Biochemist: Which surface of the target, a bacterial superoxide dismutase, does this 63-residue minibinder cover?

The target sequence is: MSYQAQDFGHLLGMQGFSENLLNNHFTLYHEHVERRNQTAAKLKVLAARGQEDTPEYASLKRCFGSQSSDMRLHELYFENLGGQNERSSASCLIEKLTDNFGSYQAWKEDFKITASISGVGWAILCQDHNNGKLNNLWLDEHHAGIPADYKPLLVLDVWEHSYMMDYGFKRPEYLETFFKNIDWDVVDRRLIV

The starting design is: MTILKMMAAIALVYLKDGGDKEELQERFDRYVKYFYTDGDDYDELNKEFEKLVKKVQKKLKKQ

Computed backbone of the complex, before any changes:
């Protein structure tokens, strides 16, 4: 079944993100959706021909997972942007952050360290379903996805396309802009209590 | 093509700040791996990327 790209156009005008940067990033997201759909369609055609036991089918299966993960990570990133406040009154989330990291500020500093790792990829606040604990996770450029039983709560894209047009090499300034634009209500609703 | 459009913006920033072509080539190769599958023609895409880099270098010399 083909996946439909979501419309994140409501983010246009968000402070600290130029329309040129956002529109280019939306186009990249749409290409991820299209490539995932093309791979799914090719797999379906090969299956209808009885060609599941072939190198071509195996190669497409390898691509499908990462394409689907990258598509979804972009969606989660855009979904947790557009907030009006620096920090919400989401008491459950703040309590969990305090319990796991000692304070909101201690969590934020650890998240910024995670997001400052050399290279490109994703910084993600995750909840471990097994014990309810929160962790900051770095996903490298060619990652295998988020660990099983981890739920992403806050997703930050740290590929250069997410910030370089506006910030150049100044990733710390991009991070501050990201924090000012977090939609904490979205993050709080993702939390499993 | 979205990758070439993105690379034009990245190249402008990178080369203006004194970055060299080898570092820019590494960025391009990462984006090709990220966005393209085994069916894409790397050699053709890389030729377009090299033309793009030359264009950006010319723009920076005029400023």
């Amino acid at each position: 079944m083909s996946y439909q790209a979501q419309d994140f156009g409501h983010l246009l005008g968000m402070q600290g993100f130029s329309e040129n940067l956002l529109n280019n990033h939306f186009t990249l997201y749409h290409e991820h959706v299209e490539r995932r759909n093309q791979t799914a369609a090719k797999l379906k055609v090969l299956a209808a021909r009885g060609q599941e036991d072939t190198p071509e089918y195996a190669s497409l299966k390898r691509c499908f997972g990462s394409q689907s993960s990258d598509m979804r990570l972009h969606e989660l990133y855009f979904e947790n942007l557009g907030g009006q406040n620096e920090r919400s009154s989401a008491s459950c989330l703040i309590e969990k952050l305090t319990d796991n990291f000692g304070s909101y500020q201690a969590w934020k500093e650890d998240f910024k360290i995670t997001a400052s790792i050399s290279g490109v990829g994703w910084a993600i606040l995750c909840q471990d379903h097994n014990n309810g604990k929160l962790n900051n996770l770095w996903l490298d450029e060619h990652h295998a996805g988020i660990p099983a039983d981890y739920k992403p709560l806050l997703v930050l894209d740290v590929w250069e396309h997410s910030y370089m047009m506006d910030y150049g090499f100044k990733r710390p300034e991009y991070l501050e802009t990201f924090f000012k634009n977090i939609d904490w209500d979205v993050v709080d609703r993702r939390l499993i209590v | 093509m979205t990758i070439l459009k993105m690379m034009a913006a990245i190249a402008l920033v990178y080369l203006k700040d004194g970055g060299d072509k080898e570092e820019l080539q590494e960025r391009f190769d990462r984006y090709v791996k990220y966005f393209y599958t085994d069916g894409d023609d790397y050699d053709e895409l890389n030729k377009e990327f090299e033309k793009l880099v030359k264009k950006v270098q010319k723009k920076l010399k005029k400023q």

Structural biologist: A largely helical patch with adjoining loops. The binder's first helix runs from target Leu28 and Glu31 to Met164 and Phe169. Its second helix covers target Trp159 and His161, reaches the acidic Glu141 and Glu160, and leads into a loop beside target Arg35. All structures and outcomes here are computed predictions, not measurements.

Biochemist: With p.Val13Glu, p.Arg27Lys and p.Asp40Glu in the binder, is binding tightened or loosened?

Structural biologist: Loosened, by the look of the prediction. Originally, binder Val13 rests on target Met164, while binder Arg27 and Asp40 form salt bridges with target Glu160 and Arg35, respectively. The variant cannot be placed reliably, so its contacts are unknown. A charge beside a greasy methionine may be costly, but this trial cannot separate the edits. The starting sequence remains the working design.

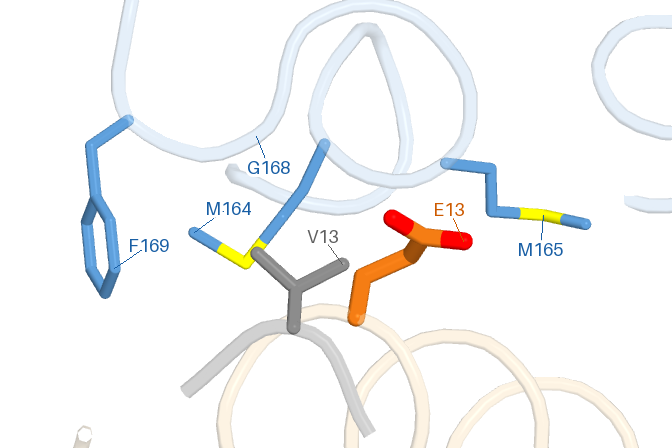
The binder edit p.Val13Glu is shown with the old side chain gray, the new one orange, and target Met164, Met165, Gly168 and Phe169 blue. Here and below, any dashes link polar atoms that lie close in one sampled model; the text counts only contacts that most of the models share.

Biochemist: Suppose I say p.Thr2Gly with p.Val13Phe would impair recognition. True?

Structural biologist: Not true; predicted recognition improves. In the first helix, Gly2 gives up threonine's packing against target Thr27, Leu28 and Glu31, though its backbone hydrogen-bonds to that glutamate. Binder Phe13 reaches beyond target Met164 to Gly168 and Phe169. The ring plausibly covers this nonpolar patch better than valine, although neither edit is tested alone. Both enter the working design.

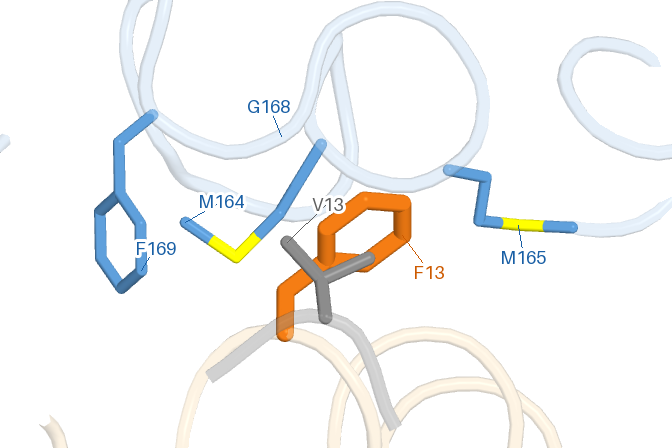
The edit p.Val13Phe is shown beside target Met164, Met165, Gly168 and Phe169.

Biochemist: What happens to binding when the binder carries p.Phe13Asp?

Structural biologist: It is predicted to deteriorate sharply. The ring that covers target Met164, Gly168 and Phe169 is gone, and no dependable bound arrangement emerges. Aspartate is short and costly to strip of water, so it probably suits this hydrophobic patch poorly. The binder keeps Phe13.

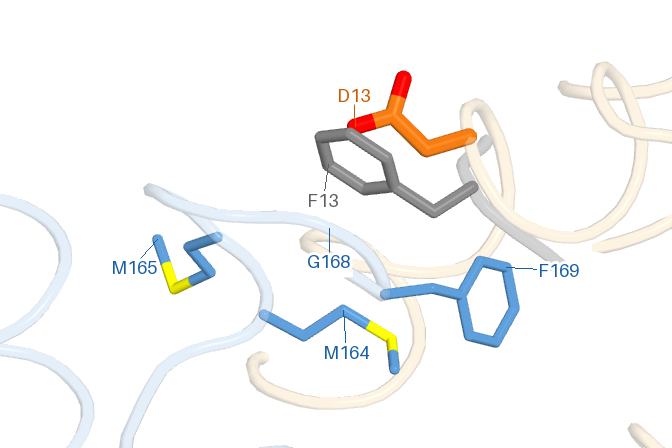
The p.Phe13Asp variant is laid onto the earlier design's pose, beside target Met164, Met165, Gly168 and Phe169.

Biochemist: Is p.Arg27Lys by itself something I'd regret ordering?

Structural biologist: Probably; modelled binding gets worse. Arg27, in the binder's second helix, pairs with target Glu141 and Glu160, whereas lysine pairs only with Glu160. Hydrogen bonds from binder Tyr14 to target Glu160 and binder Tyr34 to target Asp70 also disappear. Arginine's broad charged end may span neighboring acids more easily, and it stays.

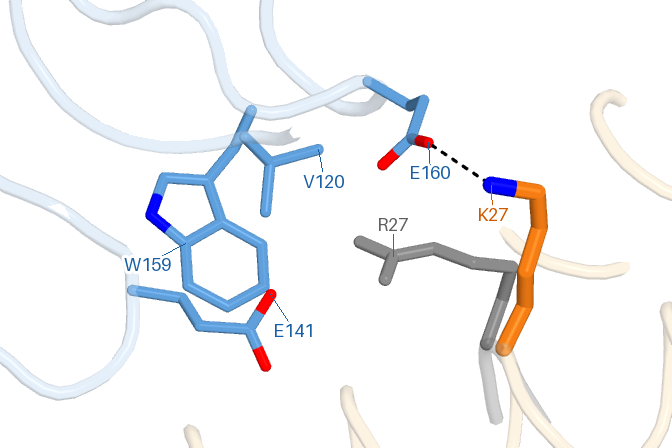
The edit p.Arg27Lys is shown with target Val120, Glu141, Trp159 and Glu160.

Biochemist: Are p.Tyr34Glu and p.Asp41Ala together likely to hurt the interaction?

Structural biologist: No, it is expected to stay about the same. Binder Tyr34 lies against target Trp159 and Asp70, hydrogen-bonding to the latter. Glutamate still touches the tryptophan but brings a like charge near the aspartate. In the binder's third helix, Asp41 only grazes target Arg35, and alanine makes no lasting contact. The contacts don't explain why the apparent repulsion is tolerated. Neither edit is kept.

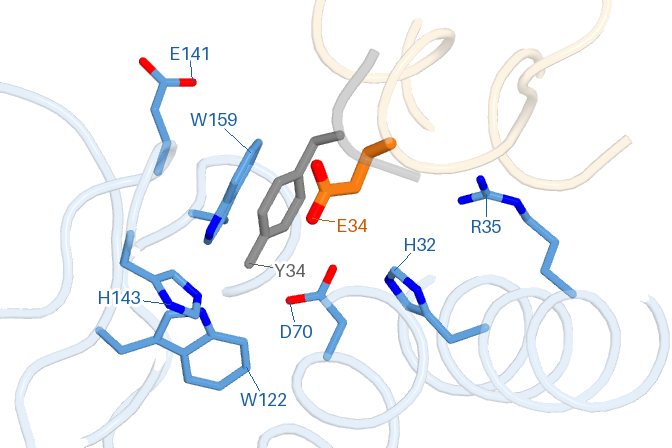
The edit p.Tyr34Glu is shown among target residues including His32, Asp70 and Trp159.

Biochemist: With p.Met6Ile, p.Phe35Met and p.Tyr36His, is binding tightened or loosened?

Structural biologist: Tightened, according to the prediction. Binder Ile6 keeps methionine's contact with target His161 and adds Leu28. At the end of the second helix, Met35 holds target Leu28 and His32 as phenylalanine does, but trades His161 for Glu31. In the binder's loop, Tyr36 hydrogen-bonds to target Glu31 and leans on Arg35; histidine instead meets target Cys63 and Gln67 and hydrogen-bonds to Ser66. The combination may fit the target's helices more closely, with no single edit creditable from this trial. All three join the working design.

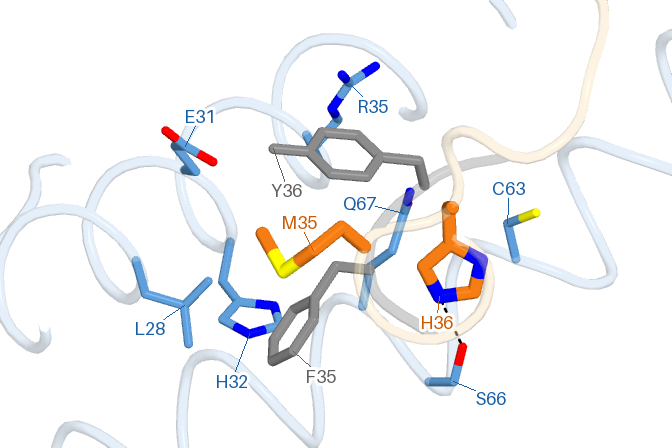
The edits p.Phe35Met and p.Tyr36His are shown with target Leu28, Glu31, His32, Arg35, Cys63, Ser66 and Gln67.

Biochemist: Combining p.Arg30Tyr with p.Met35Asp would impair recognition. True?

Structural biologist: True, predicted recognition is severely impaired. Tyrosine at binder position 30 still touches target Glu141 but cannot form arginine's salt bridge. Binder Asp35 hydrogen-bonds to target His32 and, through its backbone, Arg35, yet loses methionine's packing and sits near the negative target Glu31. Either edit could be responsible, and both are dropped.

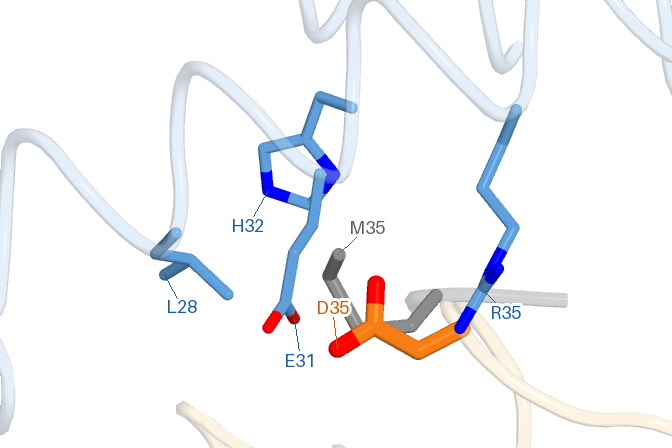
The edit p.Met35Asp is shown beside target Leu28, Glu31, His32 and Arg35.

Biochemist: What happens to binding with p.Tyr31Gln?

Structural biologist: Computed binding deteriorates greatly. From the binder's second helix, Tyr31 nestles against target Trp159 and His161, hydrogen-bonding to Glu160 and to the side chain and backbone of His161. Glutamine holds on only to His161. New contacts elsewhere, such as binder Tyr34 with target His74, don't compensate. This site seems to need a broad ring as well as a polar tip, so the tyrosine stays.

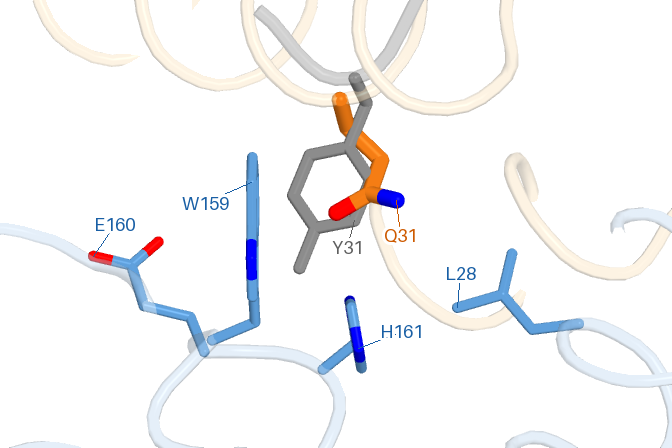
The edit p.Tyr31Gln is shown with target Leu28, Trp159, Glu160 and His161.

Biochemist: Would I regret ordering p.Lys5His with p.Ala9Ile?

Structural biologist: Not really; predicted binding is essentially unchanged. In the first helix, Lys5 just brushes target Asn24, while histidine rests against it and forms a hydrogen bond. Binder Ile9 adds target Met164 to alanine's contact with Met165. Extra contacts evidently need not bring a gain, and the working design takes neither edit.

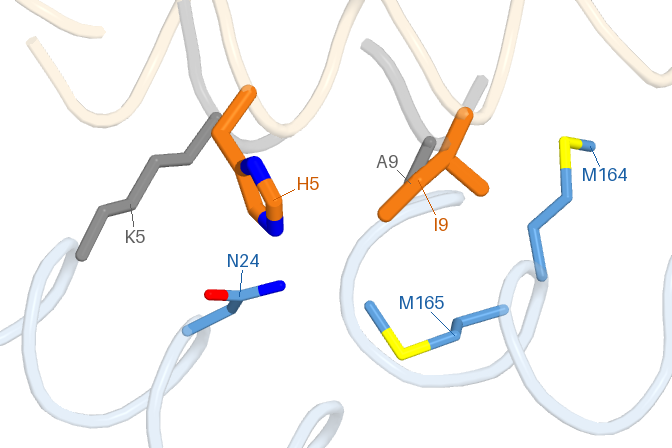
The edits p.Ala9Ile and p.Lys5His are shown with target Asn24, Met164 and Met165.

Biochemist: Is p.Gly2Arg likely to hurt the interaction?

Structural biologist: Yes, it is predicted to hurt badly. Arginine lies along target Thr27 and Glu31, losing glycine's backbone hydrogen bond without forming a salt bridge. Farther away, binder Arg27 loses target Glu141, while binder Arg30 gains Trp159 and Glu160. An unpaired charge at the interface may be costly, though the contacts don't fully explain so large a drop. The edit is discarded.

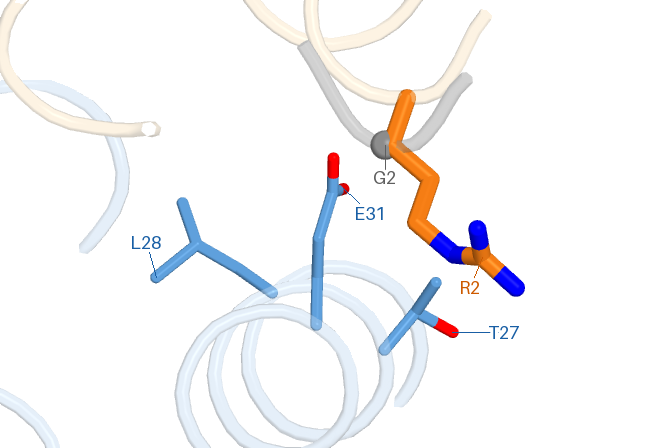
The edit p.Gly2Arg is shown beside target Thr27, Leu28 and Glu31.

Biochemist: Does p.Met35His tighten or loosen binding?

Structural biologist: It loosens it, by the look of the model. Histidine retains contact with target Leu28 and Glu31, even hydrogen-bonding to the glutamate, but loses methionine's contact with His32. Binder Tyr14 also leaves target Met164, and binder Arg27 loses target Glu141. A rigid polar ring may fill this space less well than a flexible nonpolar chain. The binder keeps Met35.

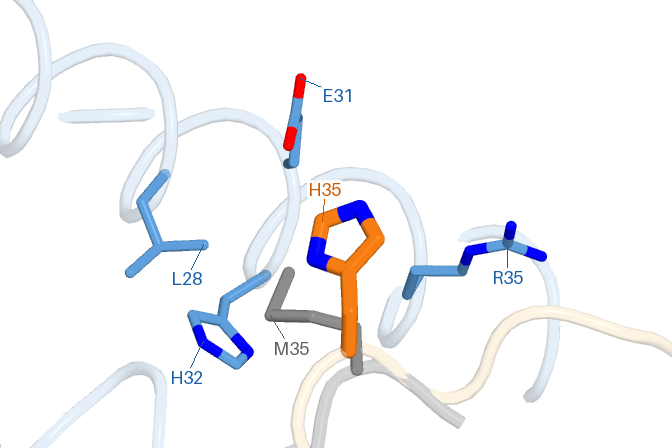
The edit p.Met35His is shown with target Leu28, Glu31, His32 and Arg35.

Biochemist: Say I claim p.Gly2Ile would impair recognition. True?

Structural biologist: Not true; recognition is predicted to improve. Where glycine offers a backbone hydrogen bond to target Glu31, isoleucine settles against target Asn24, Thr27, Leu28 and Glu31. Binder Asp17 and Tyr34 also gain contact with target Phe169 and His161, respectively, and binder Tyr31 hydrogen-bonds to the backbone of target Glu160. Given the arginine result, compact nonpolar bulk seems to matter more than size alone. Ile2 enters the working design.

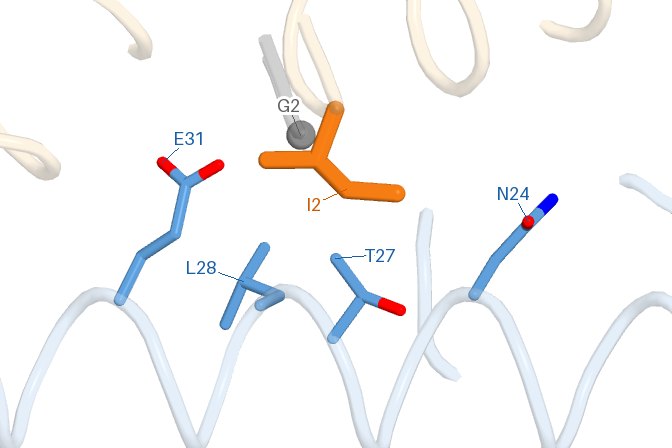
The edit p.Gly2Ile is shown beside target Asn24, Thr27, Leu28 and Glu31.

Biochemist: What happens when the binder carries p.Asp41Glu?

Structural biologist: Predicted binding stays level. The third-helix aspartate has no persistent target contact, while the longer glutamate reaches target Arg35 to form a salt bridge. Such pairs often yield little when water competes for both charges, which may apply here. The edit is not carried forward.

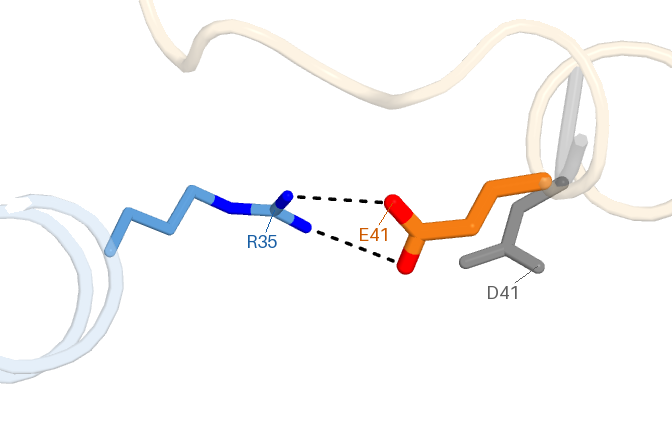
The edit p.Asp41Glu is shown with target Arg35.

Biochemist: Is p.Arg30Lys an order I'd regret?

Structural biologist: Not really; expected binding is about the same. Binder Arg30 lies against target Glu141 in a salt bridge, whereas lysine only skims target Glu141, His142 and Trp159. That bridge appears dispensable, at least while a positive charge remains, in contrast to the same swap at binder position 27. The working design retains Arg30.

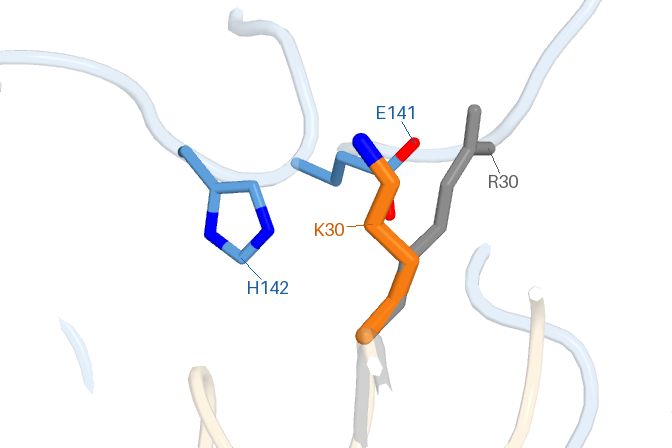
The edit p.Arg30Lys is shown beside target Glu141 and His142.

Biochemist: Could you tell me whether p.Met35Phe is likely to hurt the interaction?

Structural biologist: Yes, the prediction is that it does. The restored phenylalanine touches target Leu28 and His32 but exchanges Glu31 for Arg35. Binder Tyr31 loses its hydrogen bonding to target Glu160, and binder Tyr34 leaves target His161, suggesting that the ring disturbs its neighbors. This trial isolates methionine's advantage in the present setting, and it stays.

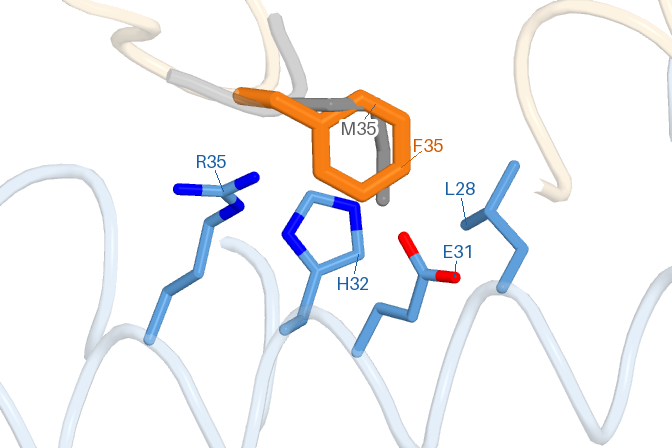
The edit p.Met35Phe is shown with target Leu28, Glu31, His32 and Arg35.

Biochemist: Which design comes out best overall?

Structural biologist: The one carrying p.Thr2Ile, p.Met6Ile, p.Val13Phe, p.Phe35Met and p.Tyr36His. Its predicted binding is far better than the starting design's, and its interface is modelled with confidence.

Its sequence is: MIILKIMAAIALFYLKDGGDKEELQERFDRYVKYMHTDGDDYDELNKEFEKLVKKVQKKLKKQ

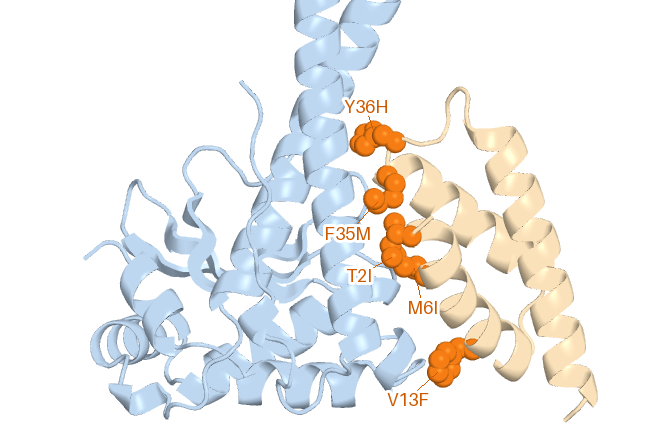
The whole final complex is shown with the target pale blue, the binder pale orange and the side chains that differ from the start as orange spheres.

Biochemist: So what does this target want from a binder?

Structural biologist: Along the binder's first helix, the predictions favor nonpolar side chains: isoleucine at position 2 against target Leu28 and its neighbors, and phenylalanine at 13 over target Met164 and Phe169. On the second helix, they favor arginine at 27 facing target Glu160, tyrosine at 31 against target Trp159 and His161, and flexible methionine at 35 beside target Leu28 and His32. Binder Ile6 and His36 have support only as part of a combination.

In the binder, the predictions argue against arginine at 2, aspartate at 13, lysine at 27, glutamine at 31, and histidine or phenylalanine at 35. Glutamate at 13 and aspartate at 35 are also suspect, though neither is tested alone. Added contacts at binder positions 5, 9 and 41 bring no clear gain, so the predictions put well-fitted nonpolar packing, the tyrosine at 31 and the arginine at 27 first.